Mutating a minibinder against a cyanobacterial OmpR/PhoB-type protein

The target is an OmpR/PhoB-type domain-containing protein from Cyanophyceae, possibly a single domain of it.

Target sequence: MSINDLEFLHGAAFLRLLKGTSHVSISYLSCIHPSLYLTESQNKQSAILFKISKKPNSSWSFSFSSQEEFALISFHKSYPDIKLFIALICHRDGICCLSEEQLWTILDQNEGLANQRISVKRELRGSYYVKGTGRVPLERTIPQNNWPDAILSA

Starting binder sequence: MSEKKITVTLNEGGITIKLSDPKMIGLYIVYVVAAAEALKLDSEEVIELLEKYASSVTLSAPLNLDDEEAFDLAEKAKKIYEKLEKQ

Predicted structure:
């Protein structure tokens, strides 16, 4: 079984989890999706679905596939009580972490996840401005330290 | 069932990294490389550590990384993995 390049970018995100906790366990839910992980810290569990953009500068775009839609459905069926986060890796700029609740404020849940798109932009030293294509932005910007803070507080 | 994981513990004795499933060796290498960088080990020393401690290691290393440092260390870990894979 080979390690693909994307897994090292997931590793970059996970290095930040250590700085916010004294103990973390990370499980790979690759049977559901190759970018889906389950984390546990301080007896609290959170799931993370990563999306990666390799565009070097703001603004970043993330398109969702039917595989990711099925991953969310399958995850919630198997783990109904665990919160899921979407972690948007914006090349080497940082990580924009969305709760699933935030995701559905900027995307149309009735249309399903597949074929919808999120755009993220950031001004220098600013927070992330996030919106779904053709929709109004998320009301509050997302600070860069929301990863890992949202995962550690969940 | 819960054997498909990696655990990372930071305490007064340093950082302990335990790998339960070889499918997650990439994350194990990322954490080992990050800890080794804090100890100023070179690439050959890191490879020796990974060869000797393939599934569990404890290092006396503080970690305090920003995003740029984390991405740099992940890239270094990828290069070290590529060297190990060629052996």
């Amino acid at each position: 079984m080979s390690i693909n390049d994307l897994e090292f970018l997931h590793g970059a995100a996970f290095l930040r989890l250590l700085k916010g906790t004294s103990h973390v366990s990370i499980s790979y839910l690759s049977c559901i999706h190759p970018s889906l992980y389950l984390t546990e810290s301080q007896n609290k569990q959170s799931a993370i679905l990563f999306k990666i953009s390799k565009k070097p500068n703001s603004s970043w775009s993330f398109s969702f596939s039917s595989q990711e839609e099925f991953a969310l459905i399958s995850f919630h069926k198997s783990y109904p009580d665990i919160k899921l986060f979407i972690a948007l890796i914006c090349h080497r700029d940082g990580i924009c972490c969305l709760s699933e609740e935030q995701l559905w404020t900027i995307l149309d849940q009735n249309e399903g996840l597949a074929n919808q798109r999120i755009s993220v932009k950031r001004e220098l030293r600013g927070s992330y401005y996030v919106k779904g294509t053709g929709r109004v932005p998320l009301e509050r910007t997302i600070p860069q330290n929301n990863w890992p803070d949202a995962i550690l507080s969940a | 069932m819960s054997e498909k994981k990696i655990t990372v513990t930071l305490n007064e004795g340093g950082i302990t990294i335990k790998l339960s499933d070889p499918k997650m060796i990439g994350l194990y290498i990322v954490y080992v490389v990050a800890a080794a960088e804090a100890l100023k080990l070179d690439s050959e020393e890191v490879i020796e550590l990974l060869e000797k401690y393939a599934s569990s290691v404890t290092l006396s290393a503080p970690l305090n990384l920003d995003d740029e440092e984390a991405f740099d260390l992940a890239e270094k870990a990828k290069k070290i993995y590529e060297k190990l894979e060629k052996q």

Every structure and ranking here is a computed prediction, not a measurement.

1. Problem: The binder's strand residue T9 hydrogen-bonds to target H23, and A74 in its third helix rests against target A12. What does T9→I + A74→K do? Solution: The variant ranks far lower than the start, which remains the current lead. I9 touches H23 without the hydrogen bond, and K74 meets target F8 and L9. Losing the bond or pushing a charge among nonpolar residues could be responsible.

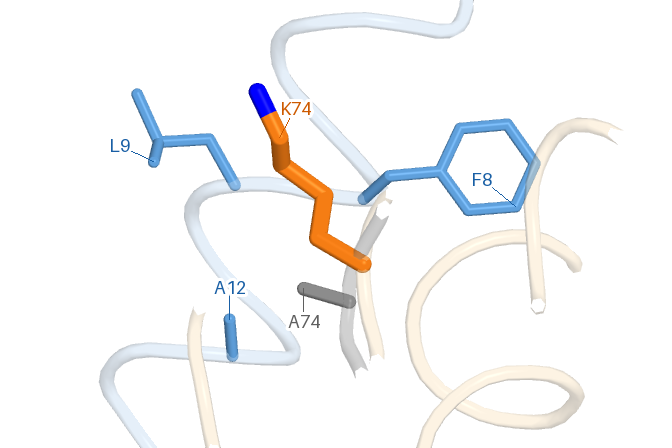
A74→K with target F8, L9 and A12; the old side chain is gray, the new one orange and the target blue. Only one of the repeated predictions is pictured each time, with dashes for its possible hydrogen bonds; a bond that most other predictions lack is treated as absent in the text.

2. Problem: V30, in the binder's first helix, contacts target F8, G11 and L15, while binder A74 meets target A12. How does V30→D + A74→K fare? Solution: It ranks far lower, and the binder cannot be reliably placed. Both mutations bring charge to a nonpolar surface, which is probably costly, though their effects cannot be separated.

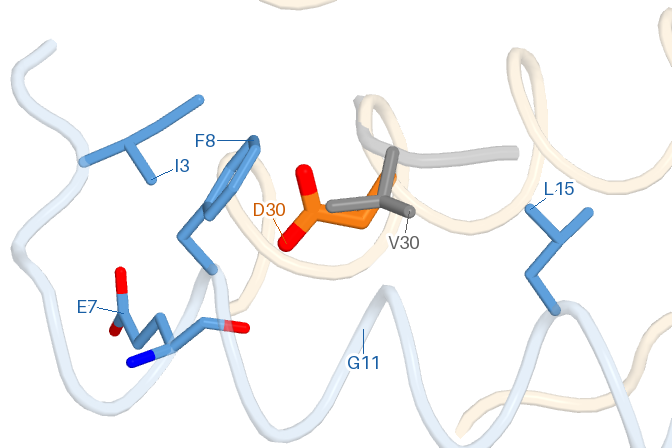
V30→D with target F8, G11 and L15.

3. Problem: In the binder's third helix, A77 touches target F8, and Y81 touches target I3 and F8. What comes of A77→L + Y81→L? Solution: The ranking falls far lower, with no dependable model of the complex. Leucine may be too bulky at position 77, but there are no contacts to confirm this.

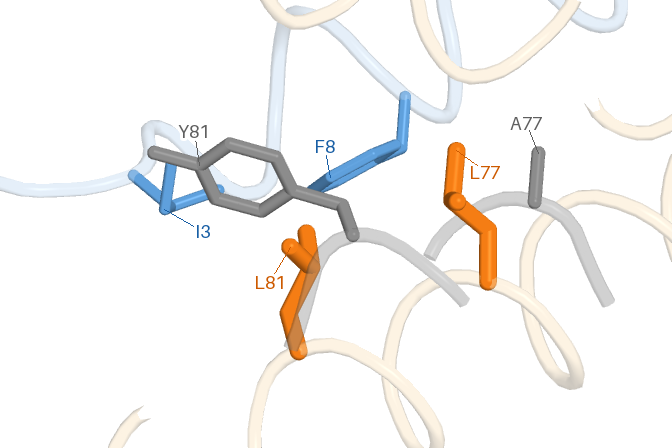
A77→L + Y81→L with target I3 and F8.

4. Problem: Binder loop residue L63 lies against target L18, and binder A77 against target F8. Where does L63→F + A77→K rank? Solution: Far lower, again with an uncertain binding arrangement. Two variants that enlarge A77 have now done poorly, suggesting limited room, although each carries a second mutation.

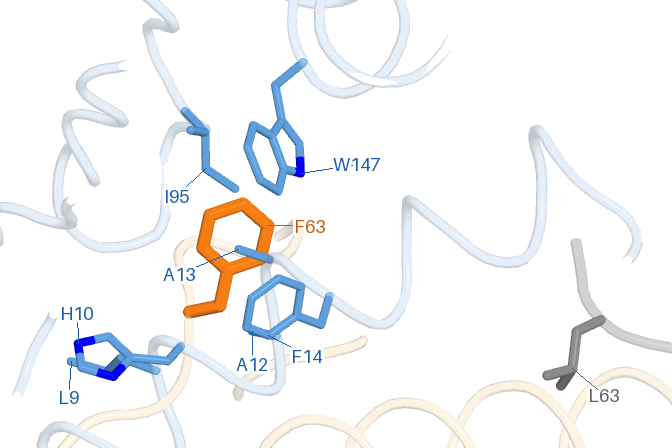
L63→F, overlaid on the earlier design's pose, with target residues including L9, A12 and F14.

5. Problem: Binder strand residue I6 meets target I26 through both its side chain and a backbone hydrogen bond. What follows from I6→L? Solution: This variant ranks higher and becomes the current lead. L6 keeps only the backbone bond. Elsewhere, binder K23 gains contact with target Y28, while binder K5 and L27 lose target S27 and I26, respectively. These shifts do not clearly explain the gain.

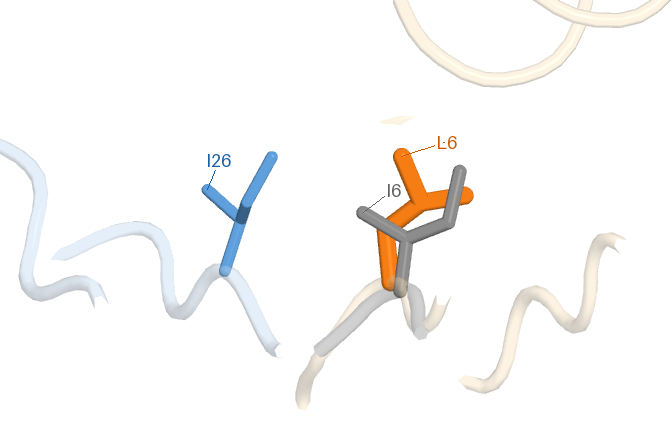
I6→L beside target I26.

6. Problem: E68, in the binder's third helix, only grazes target R92. What is the effect of E68→I? Solution: The ranking is about level, so E68 stays. I68 just brushes target L15, suggesting a peripheral position. Binder D67 loses its salt bridge to target R16, perhaps offset by new packing elsewhere.

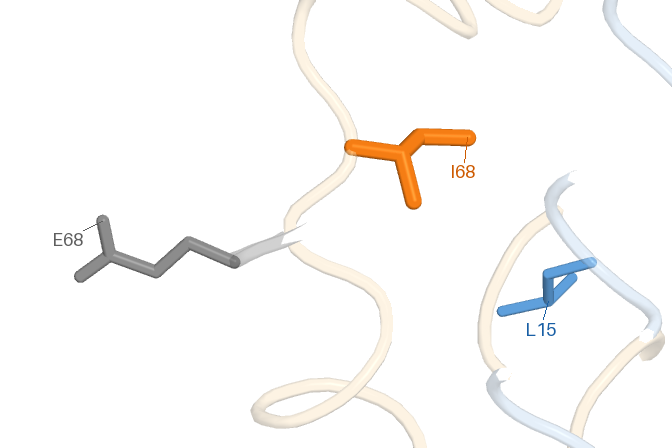
E68→I with target L15, the old binder overlaid on the new pose.

7. Problem: Binder strand residue V8 touches target L18 and pairs backbones with target V24, while binder Y81 meets target I3 and F8. How does V8→W + Y81→W compare? Solution: It ranks lower than the current lead. Both tryptophans keep those interactions, and W8 adds packing against target L17 and V24. The contacts do not explain the drop, though the large rings may strain the fit.

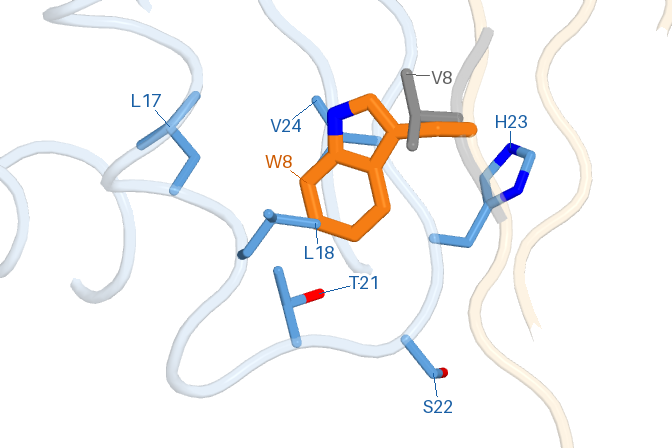
V8→W with target L17, L18 and V24.

8. Problem: D72, in the binder's third helix, forms a salt bridge with target R92. What happens with D72→N? Solution: The ranking hardly moves, and the mutation is not kept. N72 hydrogen-bonds to R92, so a neutral polar partner appears sufficient here.

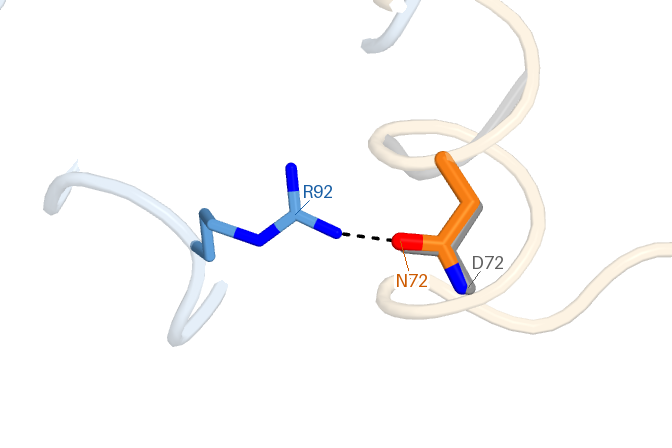
D72→N beside target R92.

9. Problem: G26, in the binder's first helix, makes a backbone hydrogen bond to target E7. How does G26→R fare? Solution: The variant ranks far lower. R26 lies against target E7 and F8 without forming a salt bridge, and binder T7, K23 and M24 lose contacts with target S25, Y28 and S27, respectively. The long, charged side chain may push the binder away from that strand.

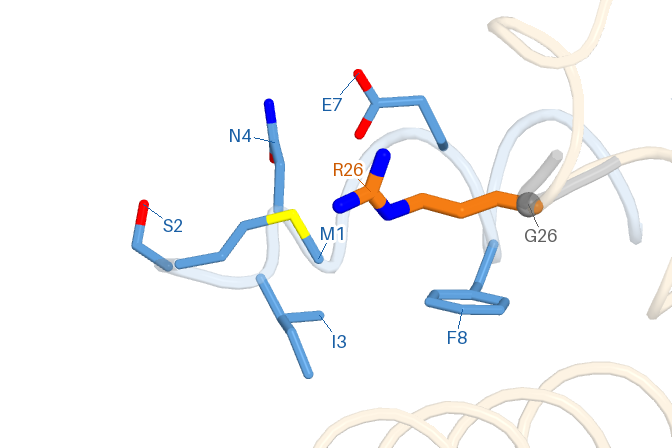
G26→R with target I3, N4, E7 and F8.

10. Problem: Binder loop residue M24 lies along target I26, S27 and Y28. Where does M24→Y land? Solution: About even with the current lead, which is retained. Y24 hydrogen-bonds to target Y28 and S30 but gives up I26 and S27. The new bonds may simply balance the lost packing.

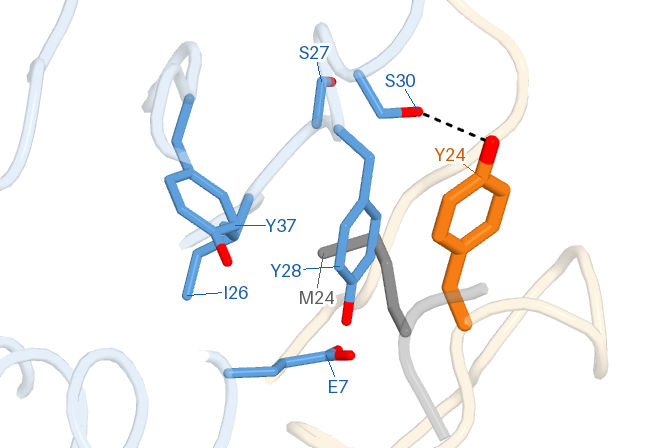
M24→Y with target I26, S27, Y28 and S30.

11. Problem: Binder strand residue L10 touches target L18 and S22, pairing backbones with the latter, and binder G26 hydrogen-bonds to target E7. What does L10→Q + G26→V bring? Solution: A higher ranking, and both mutations join the current lead. Q10 keeps L18 and the backbone pairing and adds a hydrogen bond to the backbone of target G20. V26 nestles against target E7 and F8, where compact valine plausibly fits better than arginine. Either mutation could supply the gain.

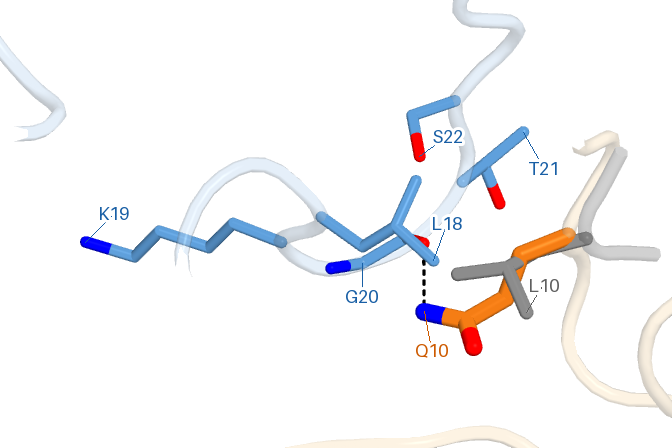
L10→Q with target L18, G20 and S22.

12. Problem: A34, in the binder's first helix, sits against target L15. What results from A34→D? Solution: The design ranks far lower. D34 still contacts L15, while binder A70 loses it and binder F71 and A74 lose target A12. A carboxylate gets little in return for shedding water beside leucine, and probably disturbs the neighboring packing.

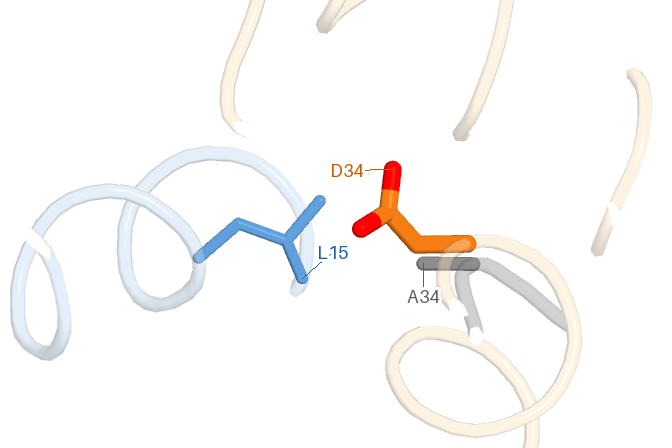
A34→D beside target L15.

13. Problem: Binder loop residue K23 leans on target Y28. How does the charge reversal K23→E rank? Solution: Much the same, so K23 remains. E23 keeps the Y28 contact and hydrogen-bonds to target S30, while binder M24 and L65 lose some packing. The sign of the charge seems to matter little here.

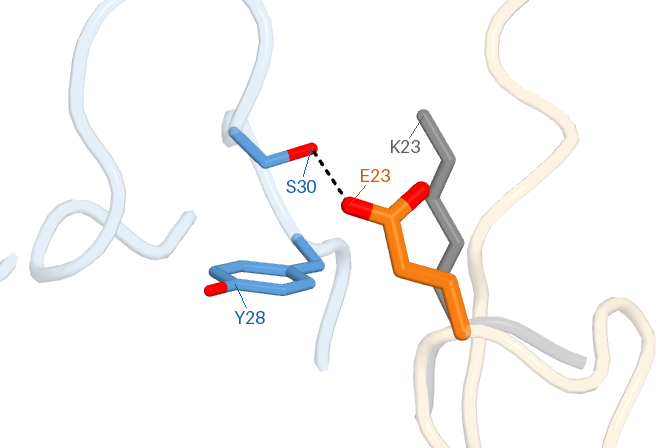
K23→E with target Y28 and S30.

14. Problem: Binder Q10 engages target L18, G20 and S22, and binder M24 spans target I26 to Y28. What about Q10→E + M24→F? Solution: This pair ranks lower. E10 retains only the backbone pairing with S22, and F24 loses I26. Unlike glutamine, a charged glutamate side chain cannot donate a hydrogen bond to G20, which may contribute alongside the lost packing.

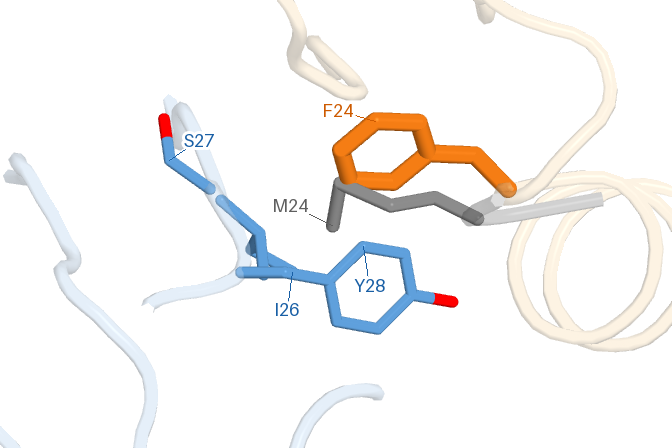
M24→F with target I26, S27 and Y28.

15. Problem: In the current lead, Y81 contacts target F8. What does Y81→K do? Solution: The ranking holds roughly steady, and Y81 stays. K81 also reaches F8, presumably through its hydrocarbon stem, so the ring appears dispensable. This casts more suspicion on A77→L in variant 3.

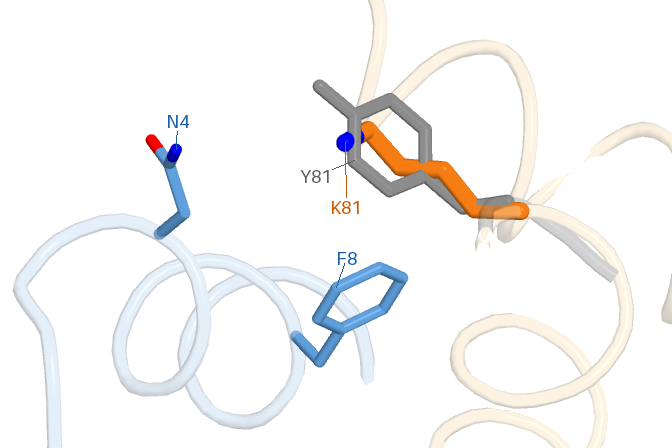
Y81→K with target N4 and F8.

16. Problem: L27, in the binder's first helix, contacts target G11, F14 and Y37, while binder loop residue P62 has no consistent target partner. How does L27→I + P62→R compare? Solution: It ranks higher and takes over as the current lead. I27 keeps the same neighbors, R62 finds no steady partner, and binder A74 gains target F8. A subtle change in helix fit or loop shape is possible, but the contacts single out neither mutation.

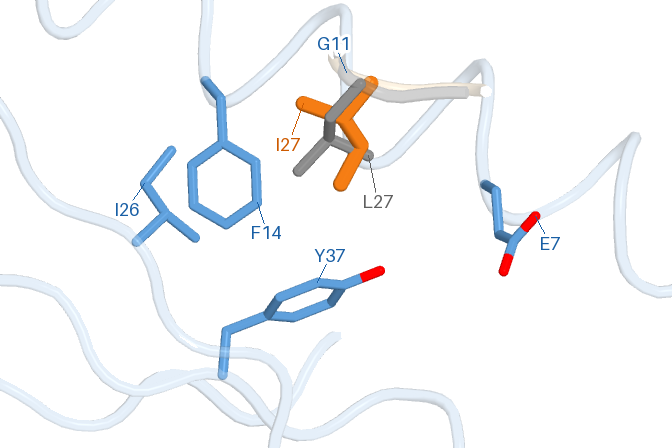
L27→I with target G11, F14 and Y37.

17. Problem: Binder L63 touches target L18, and binder D72 pairs its charge with target R92. What comes of L63→A + D72→N? Solution: The ranking is essentially unchanged, and neither mutation is kept. A63 scarcely reaches L18, and N72 again substitutes a hydrogen bond. Since D72→N alone is neutral in variant 8, the leucine probably contributes little.

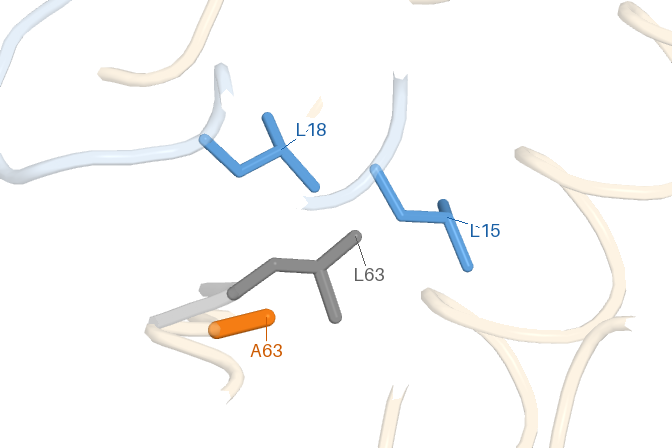
L63→A with target L15 and L18.

18. Problem: Binder V30 meets target F8, G11 and L15, while A70 in the binder's third helix meets target A12, L15 and R16. Where does V30→I + A70→G rank? Solution: Lower, so the current lead stands. I30 loses F8, and G70 only skims A12 and L15. Either loss could matter, as could glycine's tendency to destabilize helices.

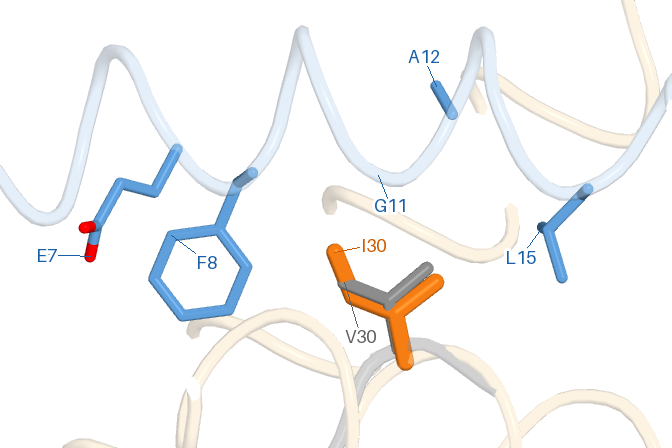
V30→I with target F8, G11 and L15.

The best design overall is variant 16, which carries I6→L + L10→Q + G26→V + L27→I + P62→R. It ranks far higher than the start, and its interface is predicted with confidence.

Final binder sequence: MSEKKLTVTQNEGGITIKLSDPKMIVIYIVYVVAAAEALKLDSEEVIELLEKYASSVTLSARLNLDDEEAFDLAEKAKKIYEKLEKQ

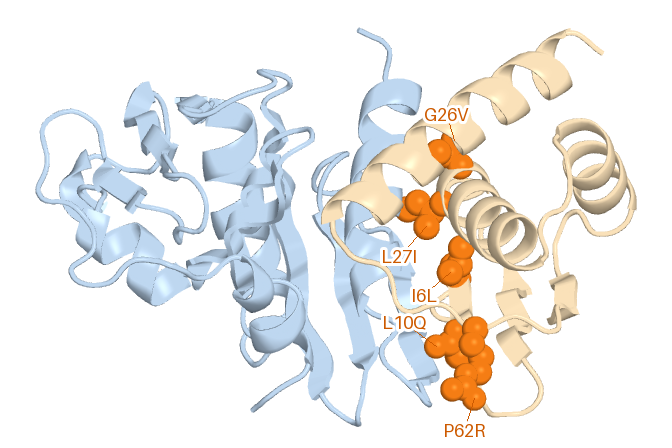
The final complex, with the target pale blue, the binder pale orange and side chains that differ from the start as orange spheres.

The predictions favor a snug nonpolar cover over target F8, G11, A12, F14 and L15. The binder supplies it with branched V26, I27 and V30, small alanines at 34, 70, 74 and 77, and aromatic Y31 and F71, although those two rings are never varied. Alongside, binder positions 6, 8 and 10 pair backbones with target I26, V24 and S22. Leucine is preferred over isoleucine at 6, and the best design has valine at 8 and a hydrogen-bond donor, glutamine, at 10.

Binder D67, D72, E75 and K78 form modelled salt bridges with target R16, R92 and D5, though neutral asparagine serves at 72. Binder positions 23, 24, 63, 68 and 81 also tolerate some change. The predictions argue most directly against aspartate at 34 and arginine at 26. Paired mutations also caution against charge at 30 or 74, bulk at 8 or 77, glutamate at 10 and glycine at 70.